Designing a nanobody against a nitrite reductase small subunit

The target is the small subunit of assimilatory nitrite reductase [NAD(P)H] from Bacillales: MERTLSRVLIGNYSELPERLGKTVIIGDKEIAVFKLANGKIRAIENRCPHKGGVLAEGMVSGEHIFCPMHNWKINVNNGQAQAPDEGCVGTYQVEVKNNSVYVLV

The starting nanobody is: QVQLVESGGSLVQPGGSLRLSCAASGRTSSLLAMGWFRQAPGKEREFVAAISLKGGLTNYADSAKGRFTLSRDNTKNTVYLQMNSLKPDDTAVYYCAAAPYYVEFVSSSLYKYWGQGTQVTVSS

Computed backbone of the complex, before any changes:
């Protein structure tokens, strides 16, 4: 059976702090959500590919986050670890409508 | 469907302590978050604290940090709010809330199930 994506309301756009990650858990999915300094909202898997560090707790710089465990630099637009690190995390679509933020899961 | 039953609300003097509890029943297997909100007369309902039922992640409102502790027991369907150093400003009806997902945001609109509330009164 193919799953259809669900729009899950996670909060208001204006209430999300810039450059501070937030954890969202929906079913079996643990998701890190970020509002970047440029105002874009990004959502990625919350666990670092290396050792499972919590990415929502990592430092946000530009369009990257640094895993708090070993400072792996992850591009939040595509989920890719930056050299010299290897690996990736999944990404989730985000919709912002009428000051509401939704994650598609 | 899920039913939430709060208990523990009481009259207490300033500086005192109370422990609120919330028991969830019904189809609780899909719940991933439980938390507390409060509403004083004439004010909007405000977030107090929430816990993820998977992994035990907690989130507190600034007004609660350092004074209130949210925990759950071994059954995972009951959460407690230990409230210490109570102040008159803490007087409110406290509502338990639950949701099928955990969000580290403070909006009450994210919670699907609500209890009927328990009155906490801190009188001078």
């Amino acid at each position: 059976m193919e799953r259809t994506l669900s729009r899950v309301l996670i909060g208001n756009y204006s209430e999300l702090p810039e450059r501070l990650g937030k954890t969202v858990i929906i079913g079996d999915k643990e998701i890190a959500v970020f509002k970047l300094a440029n105002g874009k909202i990004r959502a990625i898997e919350n666990r670092c590919p290396h050792k499972g560090g919590v990415l929502a707790e990592g430092m946000v710089s530009g369009e990257h986050i640094f895993c708090p465990m070993h400072n792996w630099k992850i591009n939040v637009n595509n989920g890719q670890a930056q050299a010299p690190d290897e690996g990736c995390v999944g990404t989730y679509q985000v919709e912002v409508k009428n000051n509401s933020v939704y994650v598609l899961v | 469907q899920v039913q939430l039953v709060e208990s523990g609300g009481s009259l207490v003097q300033p500086g005192g302590s109370l422990r609120l509890s919330c028991a969830a029943s019904g189809r609780t297997s899909s719940l991933l978050a439980m938390g507390w909100f409060r509403q004083a007369p004439g004010k909007e309902r405000e977030f107090v604290a929430a816990i993820s039922l998977k992994g035990g992640l907690t989130n507190y409102a600034d007004s609660a940090k350092g004074r209130f502790t949210l925990s759950r027991d071994n059954t995972k369907n009951t959460v407690y709010l230990q409230m210490n150093s109570l102040k008159p400003d803490d007087t409110a009806v406290y509502y338990c809330a639950a949701a099928p997902y955990y969000v580290e945001f403070v909006s009450s609109s994210l919670y699907k199930y609500w209890g009927q509330g328990t009155q906490v009164t801190v009188s001078s």

The site spans target residues Val8 to Asn12 and Lys22 to Ile26 in strands, Glu15 and Glu57 in helices, and Leu16, Gly27 and Asp28 in loops. Numbering runs sequentially along each chain, without an antibody scheme. All structures and outcomes here are computed, and none comes from an experiment.

Each design mutates the parent, the best nanobody so far. The first parent has no reliable pose, so its contacts are unknown.

What does K54N, which removes a positive charge from CDR2, do? Predicted affinity falls. The pose remains uncertain, leaving no contacts to explain why.

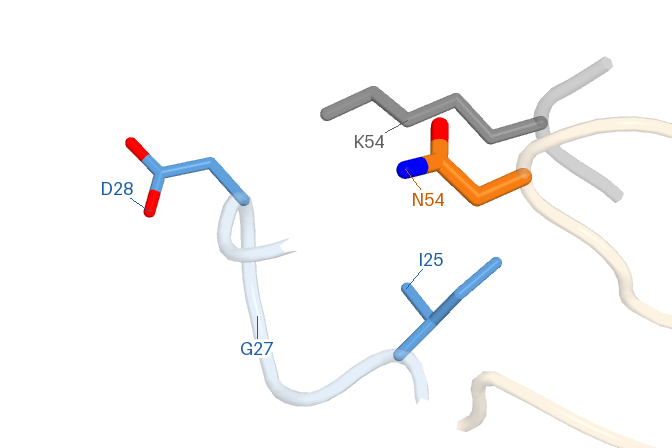
K54N near target Ile25, Gly27 and Asp28, with the old side chain gray, the new one orange and the target blue. These views use one predicted model apiece and draw its polar contacts as dashes; only those that persist from model to model count as bonds in the text.

How does Y101R, trading a CDR3 aromatic ring for a positive charge, fare? It scores about level with the parent. No dependable pose emerges, and the mutation is dropped.

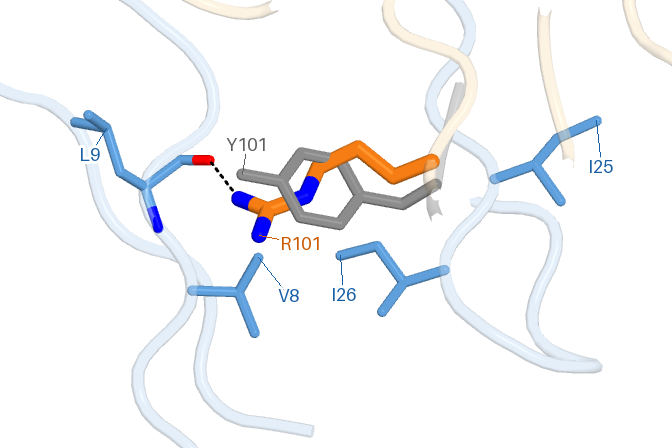
Y101R with target Val8, Leu9, Ile25 and Ile26.

What about E104D, which shortens an acidic side chain in CDR3? It is predicted to weaken binding. The charge is unchanged, so reach may matter, though no settled pose confirms this.

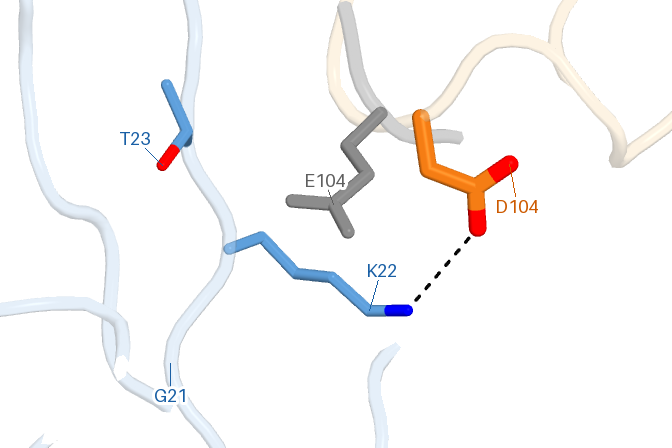
E104D with target Gly21, Lys22 and Thr23.

What happens when Y101D puts an acid in place of the tyrosine? The calculation disfavors it. The position seems to tolerate aspartate less than arginine, for reasons the uncertain pose cannot show.

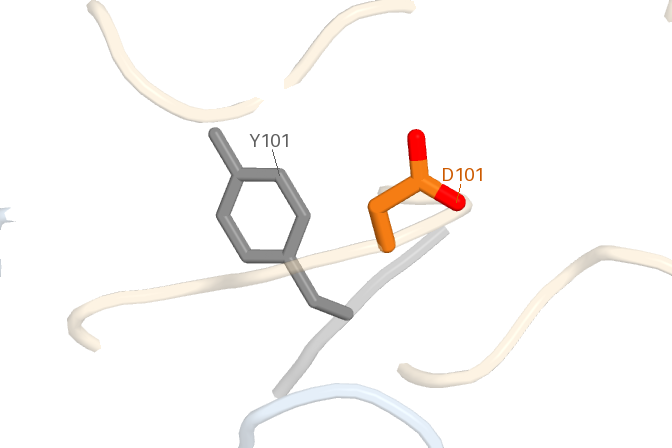
Y101D in an overlay, with no target residue near enough to draw.

How does Y102N+F105W, shrinking one CDR3 aromatic and enlarging another, compare? It scores below the parent. The pose is still unresolved, and either mutation could be responsible.

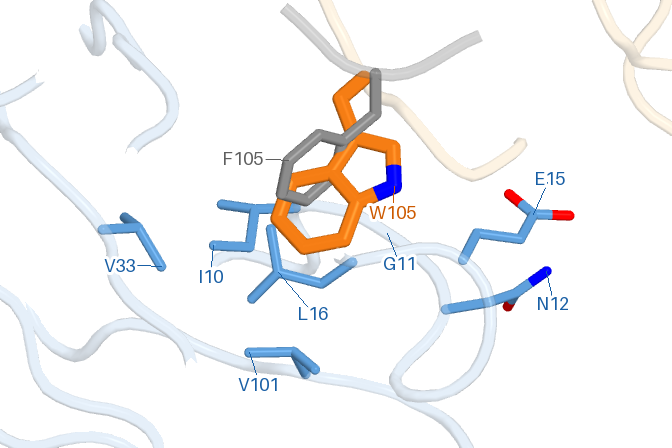
F105W with target Ile10, Gly11, Glu15 and Leu16.

And Y102I+E104H, which replaces a ring with a branched chain and an acid with histidine? This design is less likely to bind, by the model. It too lacks a trustworthy pose, so the original parent stays.

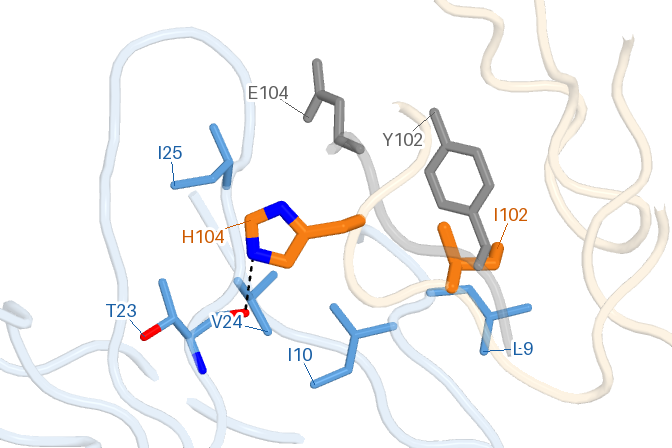
Y102I+E104H in an overlay, with target Ile10, Thr23, Val24 and Ile25.

What comes of L57R+V106P, placing arginine in CDR2 and proline in CDR3? Predicted affinity rises, and this becomes the parent. A pose now emerges in which the binder's Arg57 lies against target Thr23, hydrogen-bonds to it and forms a salt bridge with target Glu57. Pro106 makes no lasting contact. The charge pair plausibly anchors the nanobody, but proline may also help by stiffening the loop.

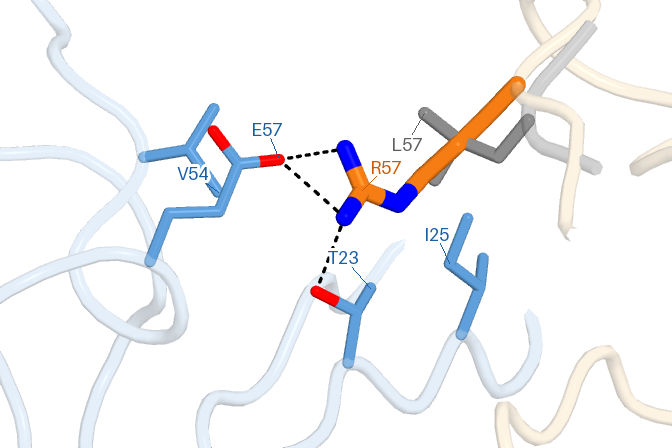
L57R with target Thr23, Ile25 and Glu57.

What does L32D do in CDR1, where leucine rests on target Ile26 and Gly27? It scores far above the parent and is kept. Asp32 only grazes Gly27, but CDR3 shifts its contacts. The binder's Tyr101 now packs against target Leu9 and hydrogen-bonds to its backbone, and Pro106 meets target Glu15, while Leu110 leaves target Gly11. Removing the leucine may let CDR3 seat better.

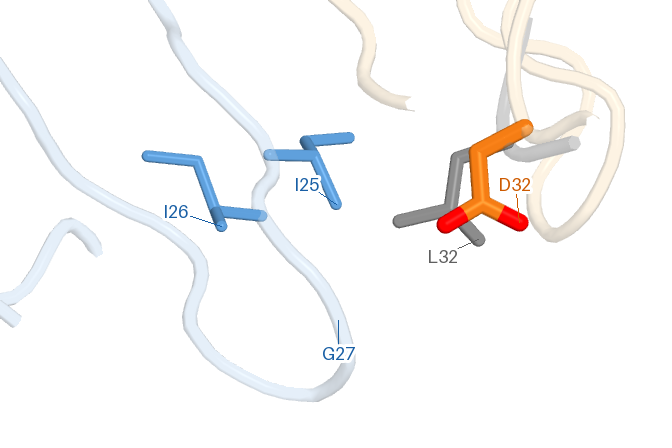
L32D with target Ile25, Ile26 and Gly27.

What follows from Y101N+Y102S? Tyr101 covers target Val8, Leu9 and Ile26 and bonds to the Leu9 backbone, while Tyr102 lies on target Ile25 and pairs with its backbone. Predicted affinity falls steeply, and the pose becomes unreliable. Small polar side chains probably cannot cover this hydrophobic surface, although the two losses cannot be separated.

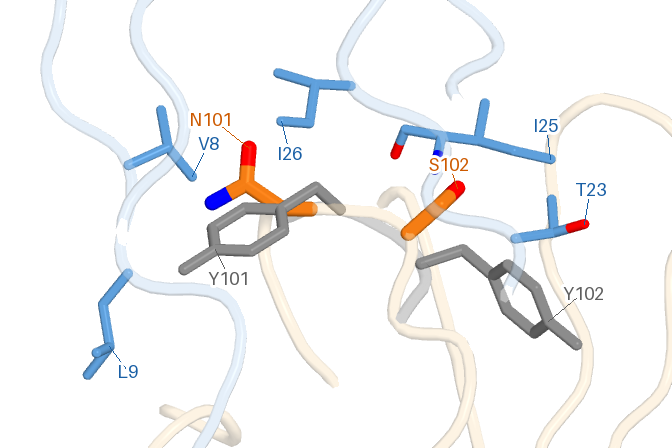
Y101N+Y102S on the parent's pose, with target Val8, Leu9, Ile25 and Ile26.

How does S107T fare in CDR3, where serine just brushes target Asn12 and Glu15? It is predicted to strengthen binding and is carried forward. Thr107 sits against target Gly11 and hydrogen-bonds to Glu15. Its extra methyl group likely fills space beside the glycine and helps orient the hydroxyl.

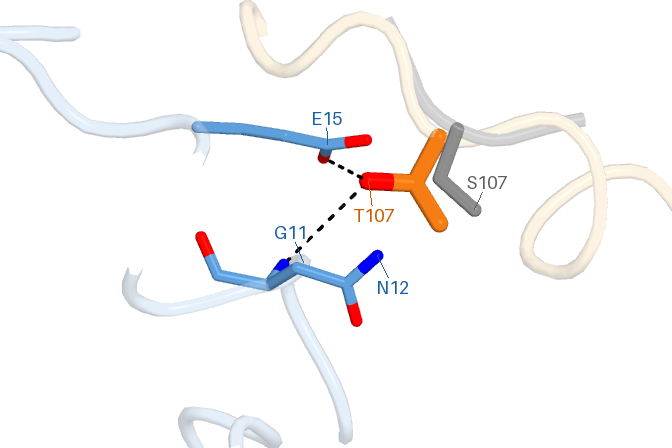
S107T with target Gly11, Asn12 and Glu15.

What about R57S+L110W? Arg57 holds target Thr23 and Glu57, and Leu110 in CDR3 lies on target Leu9 and Ile10. The calculation strongly disfavors the pair and finds no convincing pose. Serine cannot make the salt bridge, and tryptophan may crowd the strand; either could account for the drop.

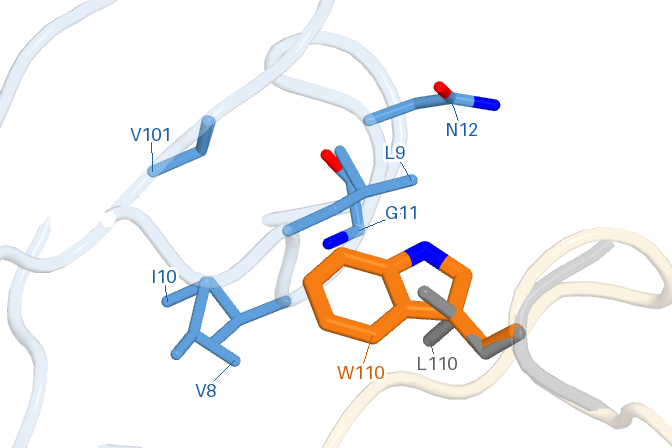
L110W on the parent's pose, with target Leu9, Ile10 and Gly11.

How does Y101W+L110I compare, given that Tyr101 covers target Val8, Leu9 and Ile26, and Leu110 touches target Leu9 and Ile10? It scores below the parent. Trp101 keeps the backbone hydrogen bond but no longer packs against Leu9, while Ile110 retains the leucine's partners. The larger ring may fit less well, though neither mutation is tested alone.

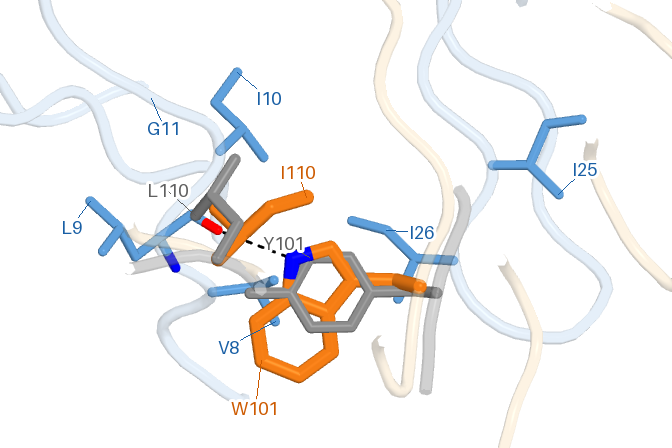
Y101W+L110I with target Val8, Leu9, Ile10 and Ile26.

What does S52I do in CDR2, where serine only skims target Ile25? The design is much less likely to bind, by the model, and its pose dissolves into uncertainty. A hydrophobic neighbor does not guarantee room: the branched side chain may collide with Ile25 or disturb the binder's own loops.

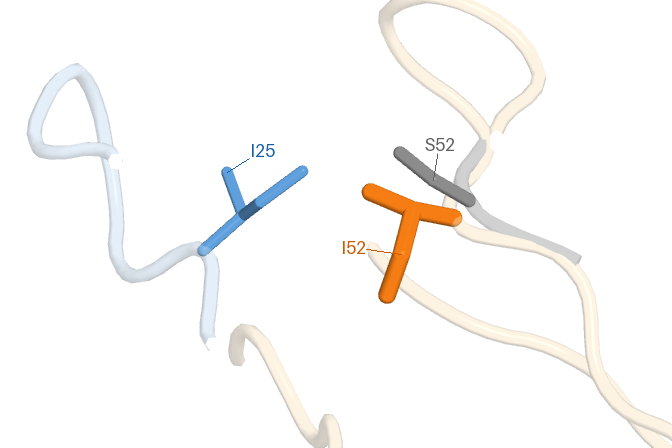
S52I on the parent's pose, with target Ile25.

What happens with E104L? Glu104 lies along target Lys22 and Thr23, hydrogen-bonding to the Thr23 backbone through both its main chain and its side chain. Predicted affinity falls sharply, with no reliable pose left. Leucine cannot supply the side-chain bond or complement the lysine's charge. Since aspartate also scored lower earlier, both length and polarity probably matter.

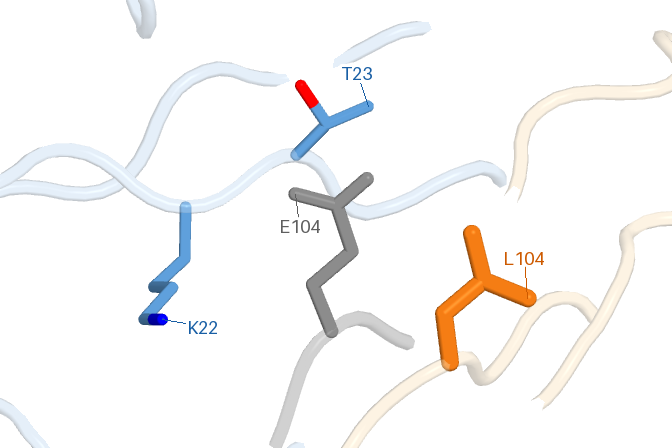
E104L on the parent's pose, with target Lys22 and Thr23.

And D32L+R57I, where Asp32 grazes target Gly27 and Arg57 bonds to target Thr23 and Glu57? It scores far below the parent. Leu32 presses on target Ile25, Ile26 and Gly27, while Ile57 makes only glancing contact with target Thr23, Ile25 and Glu30. The lost salt bridge probably costs something, but so may the leucine, whose earlier replacement helped greatly.

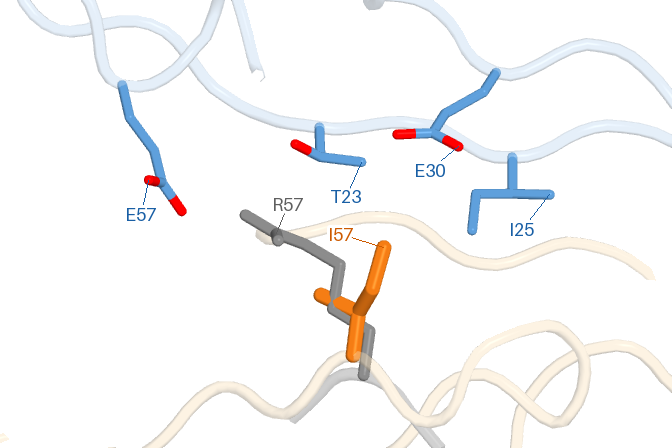
R57I with target Thr23, Ile25, Glu30 and Glu57.

What comes of A99L+F105M in CDR3? Ala99 has no regular target partner, while Phe105 contacts target Ile10, Gly11, Leu16 and Lys22. The calculation favors the pair, which becomes the parent. Leu99 also stays clear of the target, and Met105 settles against target Glu15 and Leu16. Flexible methionine may suit this spot, or leucine may support the loop from within; the contacts do not decide.

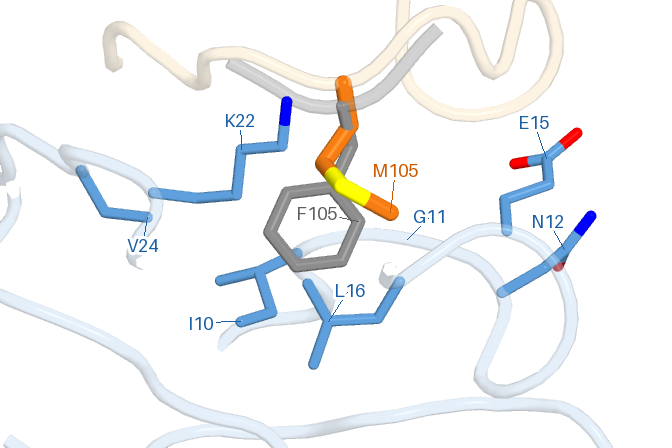
F105M with target Ile10, Gly11, Glu15, Leu16 and Lys22.

What does G55T+K112D do, changing CDR2 and CDR3 residues that make no consistent target contact? It is predicted to weaken binding greatly. Thr55 reaches target Ile25, while Asp112 stays out of contact. The binder's Lys54 and Val103 pick up target Gly27 and Lys22, respectively, but Met105 loses target Glu15 and Leu16, and Thr107 loses its bond to Glu15. Either mutation may tilt the nanobody away from that helix.

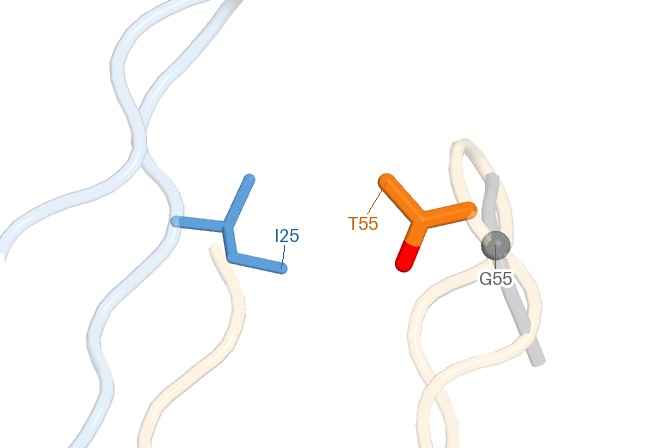
G55T with target Ile25.

The best design carries L32D+L57R+A99L+F105M+V106P+S107T, scores far above the start and has a confidently predicted interface: QVQLVESGGSLVQPGGSLRLSCAASGRTSSLDAMGWFRQAPGKEREFVAAISLKGGRTNYADSAKGRFTLSRDNTKNTVYLQMNSLKPDDTAVYYCAALPYYVEMPTSSLYKYWGQGTQVTVSS

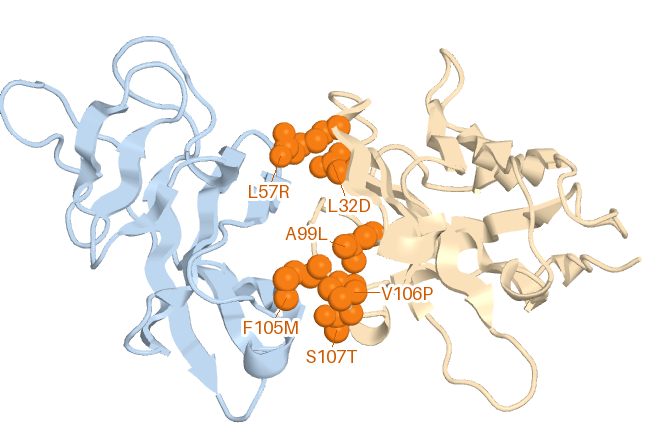
The final complex, with the target pale blue, the binder pale orange and the mutated side chains as orange spheres.

The predictions favor a CDR3 that runs along the target's strand, with the binder's Tyr102 and Glu104 pairing backbone to backbone with target Ile25 and Thr23. Hydrophobic side chains cover the adjoining surface: Tyr101 on target Val8, Leu9 and Ile26, Tyr102 on Ile25, Val103 on Ile10 and Val24, and Leu110 on Leu9 to Gly11. Glutamate is preferred at 104, although its side-chain hydrogen bond is absent from the final model.

At the edges, the favored design has a long, positive Arg57 facing target Glu57, a small hydroxyl-bearing Thr107 at target Glu15, and a flexible Met105 against target Leu16. Aspartate is preferred to leucine at binder position 32, despite touching less. Leu99 and Pro106 come with improved designs, but their own contributions are unknown.

The calculations argue against bulk at binder position 52 and against shortening Glu104 or making it hydrophobic. With less certainty, because these mutations come in pairs, they also discourage losing Arg57, shrinking both tyrosines, putting tryptophan at 101 or 110, and changing Gly55 and Lys112 together.